# Substitutions in an antibody Fv against a *Planifilum fulgidum* proteinase inhibitor

The target was the intracellular proteinase inhibitor of *Planifilum fulgidum*.

Target sequence: MAFRLTLENVGESPVRLTDQRARLSVGYLKEEQGVWEQELDALAGVTIPPGKSVQATATWRVDVPPGKYMVFLKGLTFSADGKQKLQDVGLGLFFVP

Starting Fv, numbered sequentially along each chain: VH: QVQLVQSGAELKKPGSSVKVSCKASGYNFTKSYMNWVKQAPGQGLEWIGRIDPDTGETHYNQDFKDKATLTVDKSTNTAYMELSSLRSEDTAVYYCARTALLILRDWGQGTLVTVSS VL: DIQMTQSPSTLSASVGDRVTITCKASENVNENLSWYQQKPGKAPKLLIYGADFRRTGVPSRFSGSGSGTDFTLTISSLQPDDFATYYCGQGRYQPITFGQGTKVEVK

Backbone model:
Amino acid sequence: MAFRLTLENVGESPVRLTDQRARLSVGYLKEEQGVWEQELDALAGVTIPPGKSVQATATWRVDVPPGKYMVFLKGLTFSADGKQKLQDVGLGLFFVP
Amino acid sequence: QVQLVQSGAELKKPGSSVKVSCKASGYNFTKSYMNWVKQAPGQGLEWIGRIDPDTGETHYNQDFKDKATLTVDKSTNTAYMELSSLRSEDTAVYYCARTALLILRDWGQGTLVTVSS
Amino acid sequence: DIQMTQSPSTLSASVGDRVTITCKASENVNENLSWYQQKPGKAPKLLIYGADFRRTGVPSRFSGSGSGTDFTLTISSLQPDDFATYYCGQGRYQPITFGQGTKVEVK
Repeated sequence: MAFRLTLENVGESPVRLTDQRARLSVGYLKEEQGVWEQELDALAGVTIPPGKSVQATATWRVDVPPGKYMVFLKGLTFSADGKQKLQDVGLGLFFVP
Repeated sequence: QVQLVQSGAELKKPGSSVKVSCKASGYNFTKSYMNWVKQAPGQGLEWIGRIDPDTGETHYNQDFKDKATLTVDKSTNTAYMELSSLRSEDTAVYYCARTALLILRDWGQGTLVTVSS
Repeated sequence: DIQMTQSPSTLSASVGDRVTITCKASENVNENLSWYQQKPGKAPKLLIYGADFRRTGVPSRFSGSGSGTDFTLTISSLQPDDFATYYCGQGRYQPITFGQGTKVEVK
């Protein structure tokens, strides 16, 4: 399974991603546990100008039972408007046949 | 079986501080965030913040960033929350709760902190 | 911050009634929505996660539905053990935020 993450700056100031690497994580909802995680090097140290975006990709060789899964972003750290922020973000749910 | 066992009730005077502990067992402590939640008497739930026990990295609700400090001791599988400059509105039950998949899955029994003069 | 609004705030019901509680998010939270049950003097207890997944050990009379901004918890036939306060909570964005609660009490 291939994931493509796009982070878009919809604000009016630059967004500066820190050198701390955010992680793309997948979890199994039935067992309430993580099953896969990958660091997103492409996000580290990137500045996103207003109206622009950055992409990161990850590929997961699916090796888990059929069921419903969640994909989420962990530890996204950035500065915006002169303040440093950290965010964990739920990205969506999907089904493995 | 996951268990989160919190320290006992605290009676504090205004202006003092308190440190609440949450001892975890039944899972890999460093693989799940630990969260803290406030419930004032007769009120709903407010998320205070969370800590990554592996790195010590914290994220706070802005309403609590000058009130609460979250720490962990990996050697004892224990999370701590310190509340500073206690005021009467800090009187509440405080829960620790383990994140699994951005879900607050397992909760401690709660610690009542009472602030009165 | 995402505001979660539950309705009703209080609900009077009898054993055997079908109970419906709604939760609205101020922004899209996908299915990152959980339901909790809380009894006086006890910690909240996770019932439903991912909008419609029942946690192991939760009776089948509890069900969840919805996606995006509108969510529902249903108790198909209320039992004496179900008189409690219920909270929704979203986990898509931090800060994690909760509804104000719905107290289900004896009619």

All structures and substitution effects were computationally predicted, and none was measured.

## Heavy-chain loops and the CDR-L2 region

Heavy Leu102Pro with light Tyr49Phe was a predicted loss for binding against the starting design, the initial reference. Leu102 had rested on target Phe72, and Tyr49 had hydrogen-bonded to the backbone of target Leu29 and Lys30. The mutant could not be placed reliably; either proline's rigidity or the missing hydroxyl may have mattered.

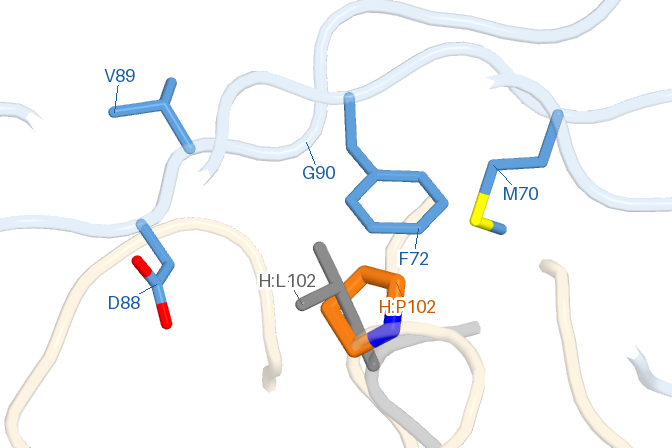
Heavy Leu102Pro near target Met70 and Phe72, with the old side chain gray, the new one orange and target residues blue. Throughout, dashed lines are the polar contacts of just the one model drawn; the text follows the consensus of the predictions, so the two can differ.

The heavy His59Trp, light Arg55His mutant was predicted to bind more weakly. His59 had hydrogen-bonded to the backbone of target Leu86, and Arg55 had formed a salt bridge with target Glu32. Mostly neutral histidine is a poor substitute for arginine's charge, but no dependable complex emerged to show the cause.

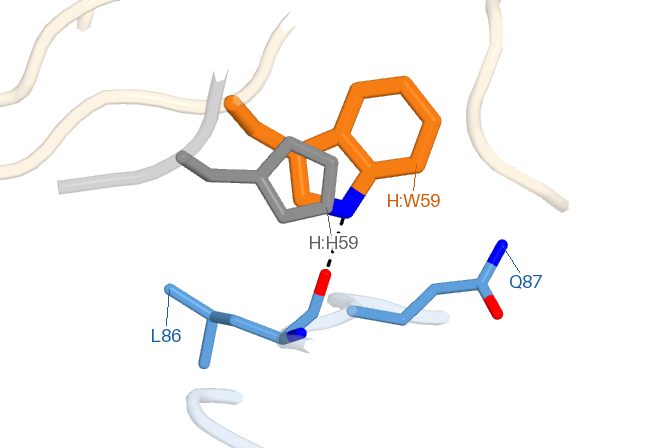
Heavy His59Trp beside target Leu86 and Gln87.

## Light-chain loops and the target's strands

For heavy Glu57Gln with light Asn32Phe, the prediction was a large gain. Heavy position 57 kept its contacts with target Gln20 and Leu86. Whereas light Asn32 had only grazed the target, Phe32 lay across its Met70 and Gly90 through Leu93. Glycines leave room for a flat ring to approach the backbone, a plausible source of the gain, although this mutant did not separate the substitutions. Both entered the reference.

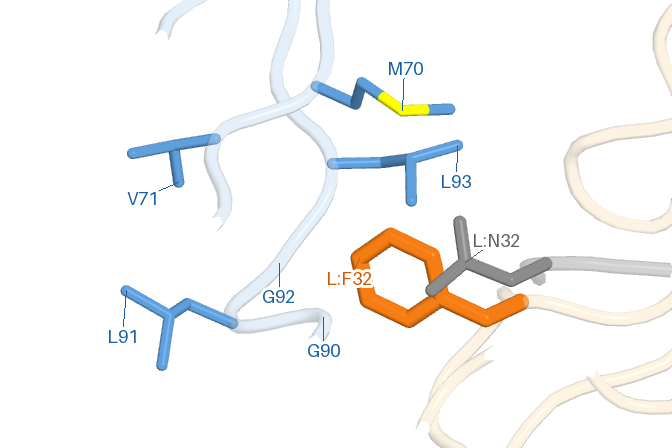
Light Asn32Phe with target Met70 and Gly90 through Leu93.

Light Arg92Ser yielded a binder expected to grip less firmly than the reference. Arginine had lain against target Gly90 and hydrogen-bonded to its backbone. Serine lost even the main-chain pairing, suggesting that a long side chain helped seat CDR-L3.

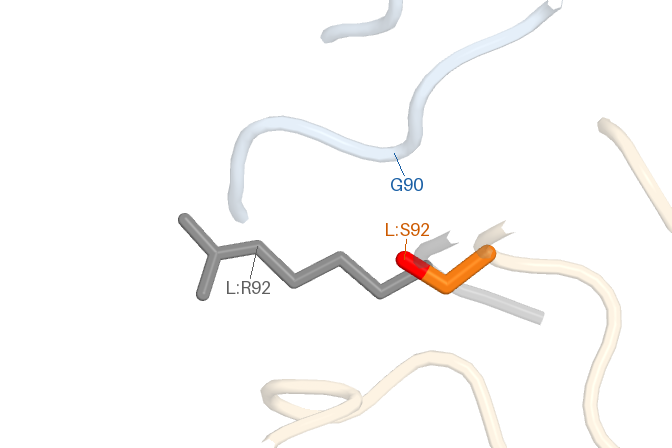
Light Arg92Ser beside target Gly90.

Light Phe53Val with light Arg55Trp was a modelled loss. Valine gave up the ring's packing against target Leu29 and Lys30, while tryptophan replaced the salt bridge to target Glu32 with no lasting contact. That glutamate paired with heavy Arg98 instead, but also lay near the like-charged heavy Asp106.

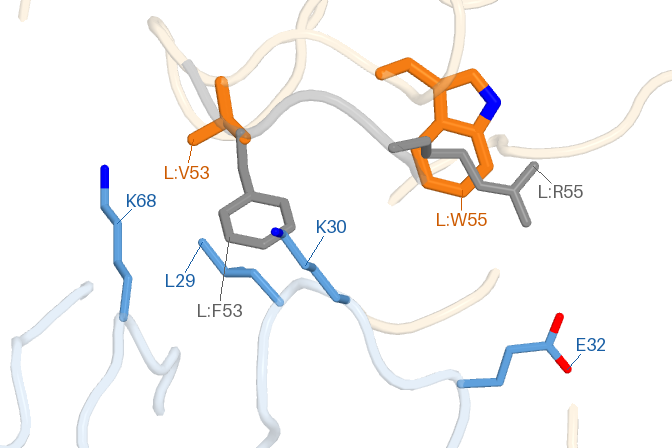
Light Phe53Val and Arg55Trp with target Leu29, Lys30, Glu32 and Lys68.

Overall, the light Glu31Phe, light Phe32His mutant was computed to bind more weakly. Phe31 retained contact with target Leu93. His32 lost its own contact there while gaining hydrogen bonds to the backbone of target Leu91 and Gly92, which may not have repaid the burial of a polar ring.

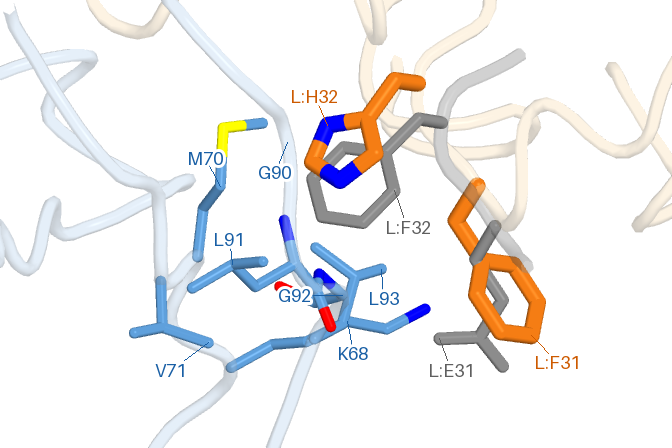
Light Phe32His and Glu31Phe with target Lys68, Met70 and Gly90 through Leu93.

## The surface around target Met70 and Phe72

The prediction for heavy Leu102His with light Tyr93Leu was essentially no change. His102 stayed on target Phe72 and also reached Asp88 and Val89, while light Leu93 preserved the packing against target Val89. The extra contacts brought no evident benefit, and neither substitution was kept.

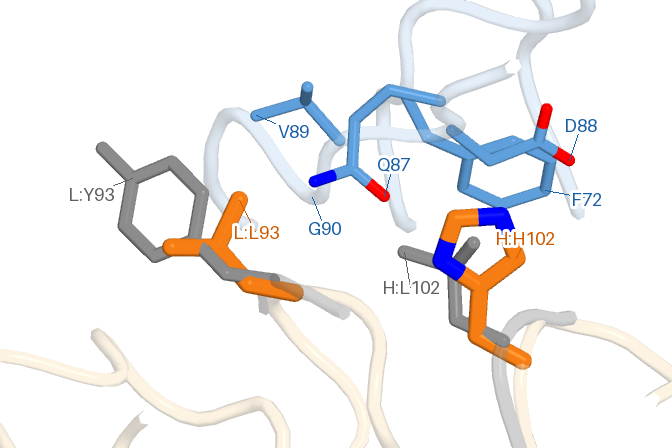
Heavy Leu102His and light Tyr93Leu with target Phe72, Asp88 and Val89.

Light Phe32Leu gave a binder predicted to hold far less firmly. Leucine still met target Met70 and Gly90 but no longer covered Leu91 through Leu93. This single substitution established the importance of the phenylalanine, probably for its broad, flat shape as well as its hydrophobicity.

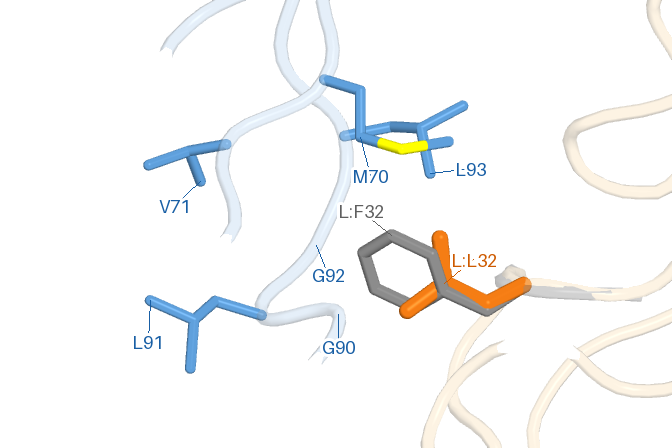
Light Phe32Leu with target Met70 and Gly90 through Leu93.

## CDR-H3 and target Glu32

Heavy Leu101Val with light Glu31Asp was a large computed loss. The shorter valine no longer reached target Glu32 and Gln33, whereas Asp31 still touched target Leu93. Salt bridges from light Asp52 and Arg55 also disappeared, so the disturbance appeared to extend beyond the shortened side chains.

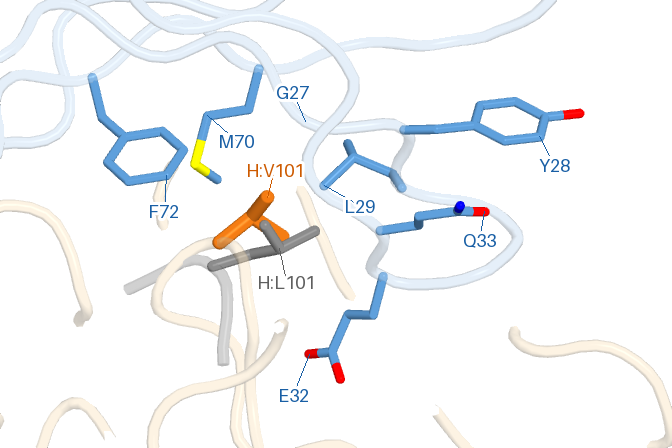
Heavy Leu101Val with target Gly27, Glu32, Gln33 and Phe72.

For heavy Arg105Tyr with light Arg55Phe, the prediction was a large loss. Both arginines had formed salt bridges with target Glu32. The uncharged rings settled against target Leu29 and the Fv shifted, suggesting that new packing could not replace the charge pairing.

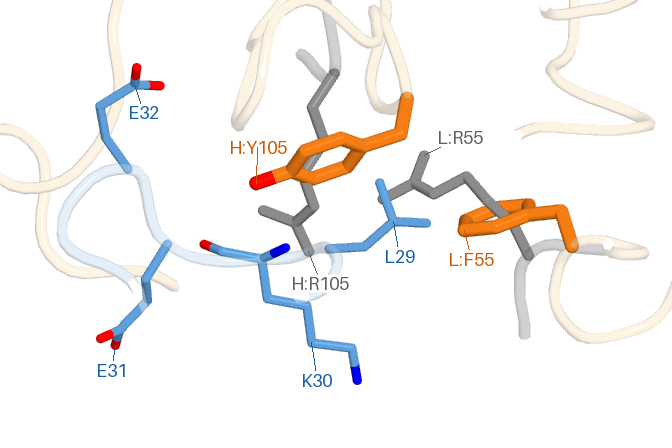
Heavy Arg105Tyr and light Arg55Phe with target Leu29 through Glu32.

The heavy Leu101Gln, light Phe32Tyr mutant was predicted to bind much more weakly. Gln101 lost packing against target Leu29 and Glu32. Tyr32 gained hydrogen bonds to the backbone of target Val71, Leu91 and Gly92 but ceased to pack against Leu91. Both put polar groups into largely nonpolar surroundings, and either may have carried a desolvation cost.

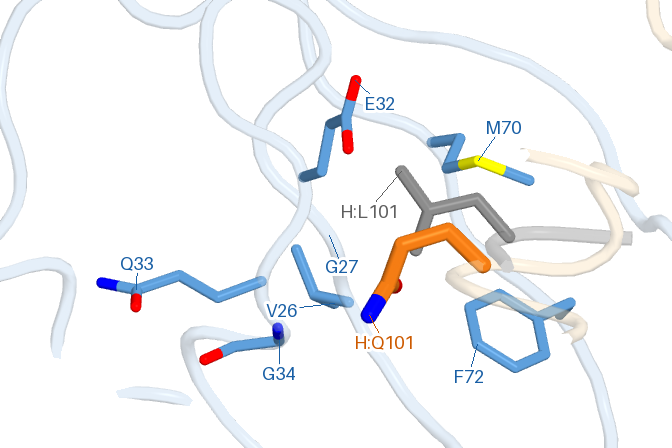
Heavy Leu101Gln with target Gly27, Gln33, Met70 and Phe72.

Heavy Ala100Leu with heavy Leu101Gly yielded a far weaker predicted grip. Leu100 took over most of Leu101's contacts, but not target Phe72, which heavy Leu102 also released as the Fv shifted. The leucine apparently could not simply move along the loop, and glycine may have added flexibility.

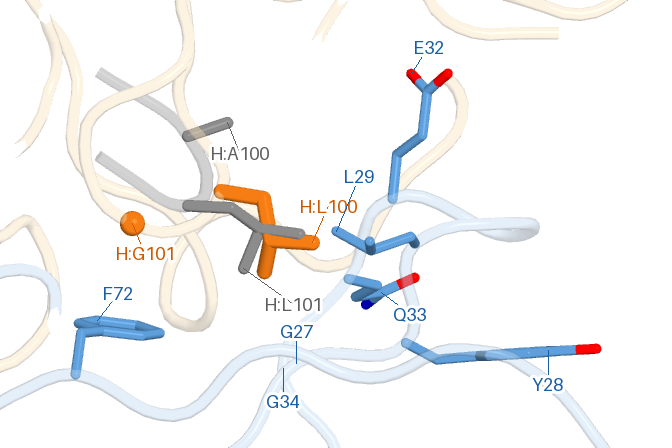
Heavy Leu101Gly and Ala100Leu with target Leu29, Glu32 and Phe72.

Heavy Ile103Arg was a predicted gain and was carried forward. Isoleucine had made no persistent contact, whereas arginine formed a salt bridge with target Glu32, probably strengthening the charge complementarity there.

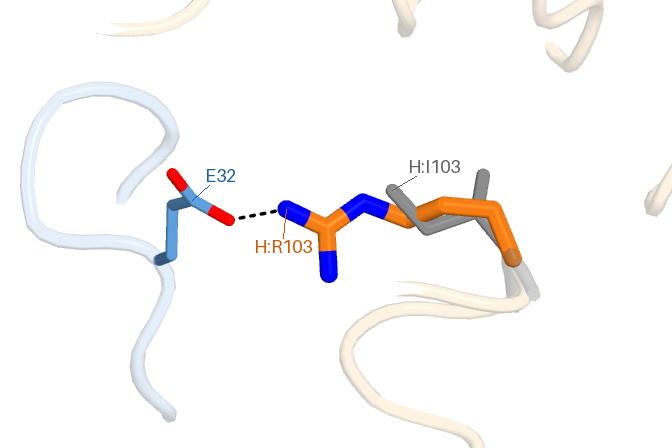
Heavy Ile103Arg beside target Glu32.

## Along target Leu86 to Leu91

The light Arg92Lys mutant was modelled to bind about as well as the reference and was not retained. Unlike serine, lysine preserved the packing and hydrogen bonds at target Gly90, consistent with a preference for a long, basic side chain.

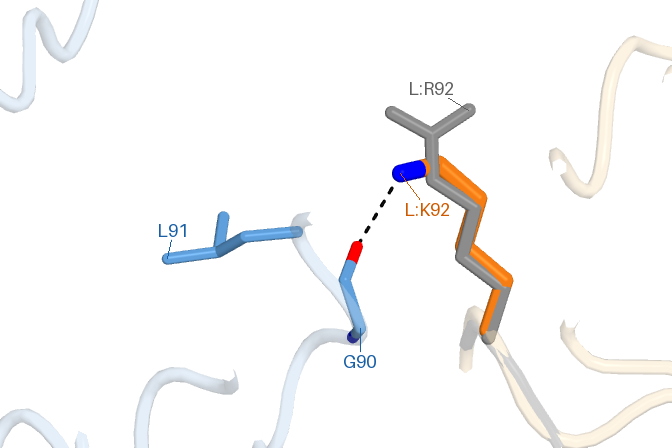
Light Arg92Lys with target Gly90 and Leu91.

The prediction for heavy Arg50Ile with light Tyr93Leu was a gain, and both joined the reference. Ile50 largely withdrew from target Leu86, while light Leu93 stayed on target Val89. Heavy Tyr33 and Thr58 gained hydrogen bonds to the backbone of target Gly75 and Leu86, respectively, although light Arg55 lost its salt bridge. Removing the bulky arginine at heavy 50 may have let CDR-H2 settle closer, but neither substitution was tested alone.

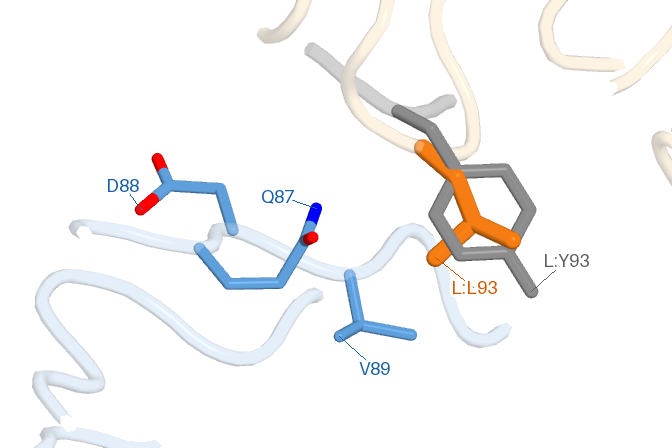
Light Tyr93Leu with target Gln87, Asp88 and Val89.

Heavy Ile50Leu with light Asn30Asp left the expected grip about as firm, and the reference stood. Leu50 packed against target Leu86 without evident benefit, while light position 30 remained at the fringe of target Gly90 and Leu91.

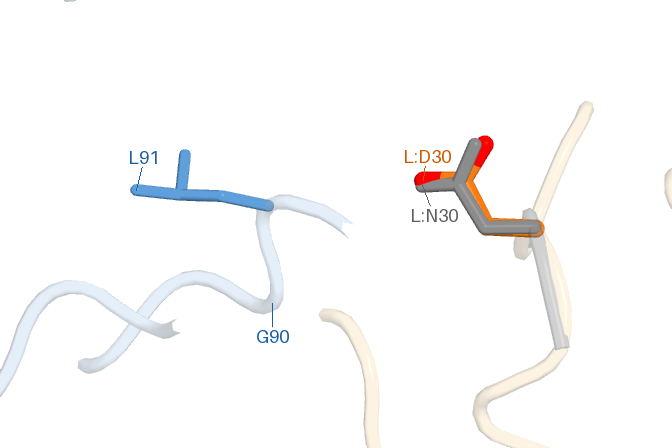
Light Asn30Asp near target Gly90 and Leu91.

Heavy Arg105Ser with light Arg92Lys was predicted to be binding-neutral and was not adopted. Lys92 again held target Gly90. Target Glu32 lost its salt bridges to heavy positions 105 and 103 but gained one to heavy Arg98, which may have compensated.

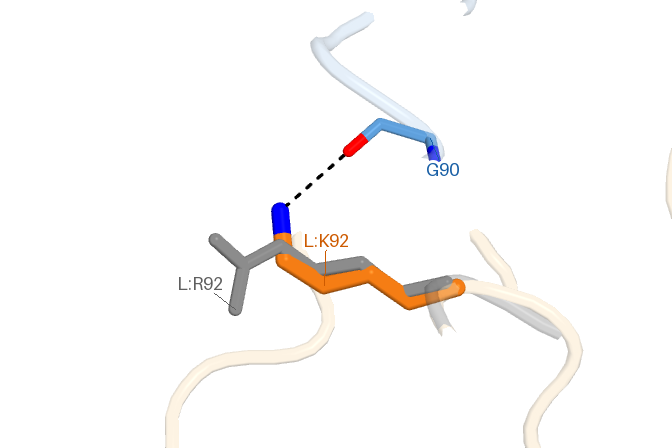
Light Arg92Lys beside target Gly90.

## The interface as a whole

The best design carried heavy Arg50Ile, Glu57Gln and Ile103Arg with light Asn32Phe and Tyr93Leu. Its interface was confidently modelled, and its predicted binding far exceeded that of the start.

Final sequence: VH: QVQLVQSGAELKKPGSSVKVSCKASGYNFTKSYMNWVKQAPGQGLEWIGIIDPDTGQTHYNQDFKDKATLTVDKSTNTAYMELSSLRSEDTAVYYCARTALLRLRDWGQGTLVTVSS VL: DIQMTQSPSTLSASVGDRVTITCKASENVNEFLSWYQQKPGKAPKLLIYGADFRRTGVPSRFSGSGSGTDFTLTISSLQPDDFATYYCGQGRLQPITFGQGTKVEVK

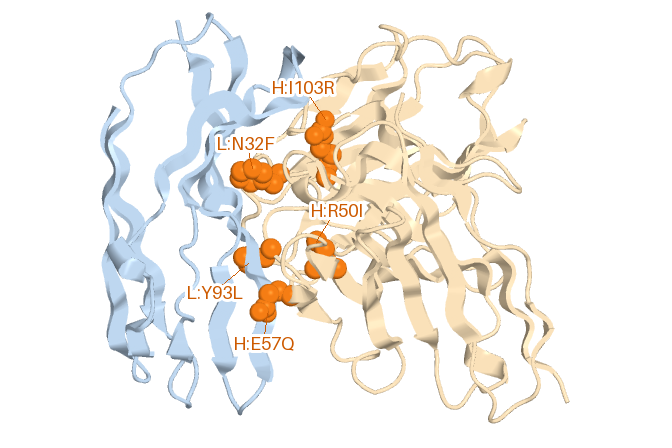
The final complex, with the target pale blue, the binder pale orange and side chains that differ from the start as orange spheres.

The predictions favored phenylalanine at light 32, covering target Met70 and Gly90 through Leu93, and leucine at heavy 101, against target Gly27, Met70 and Phe72. They also favored positive charge around target Glu32, supplied here by heavy Arg103 and Arg105, and arginine or lysine at light 92 beside target Gly90. An aliphatic residue at heavy 50, together with leucine at light 93, suited the target strand bearing Leu86 and Val89.

They disfavored leucine at light 32 and serine at light 92. On the less direct evidence of paired substitutions, they also argued against polar rings at light 32, a shorter or polar residue at heavy 101, and aromatic replacements for the arginines near target Glu32.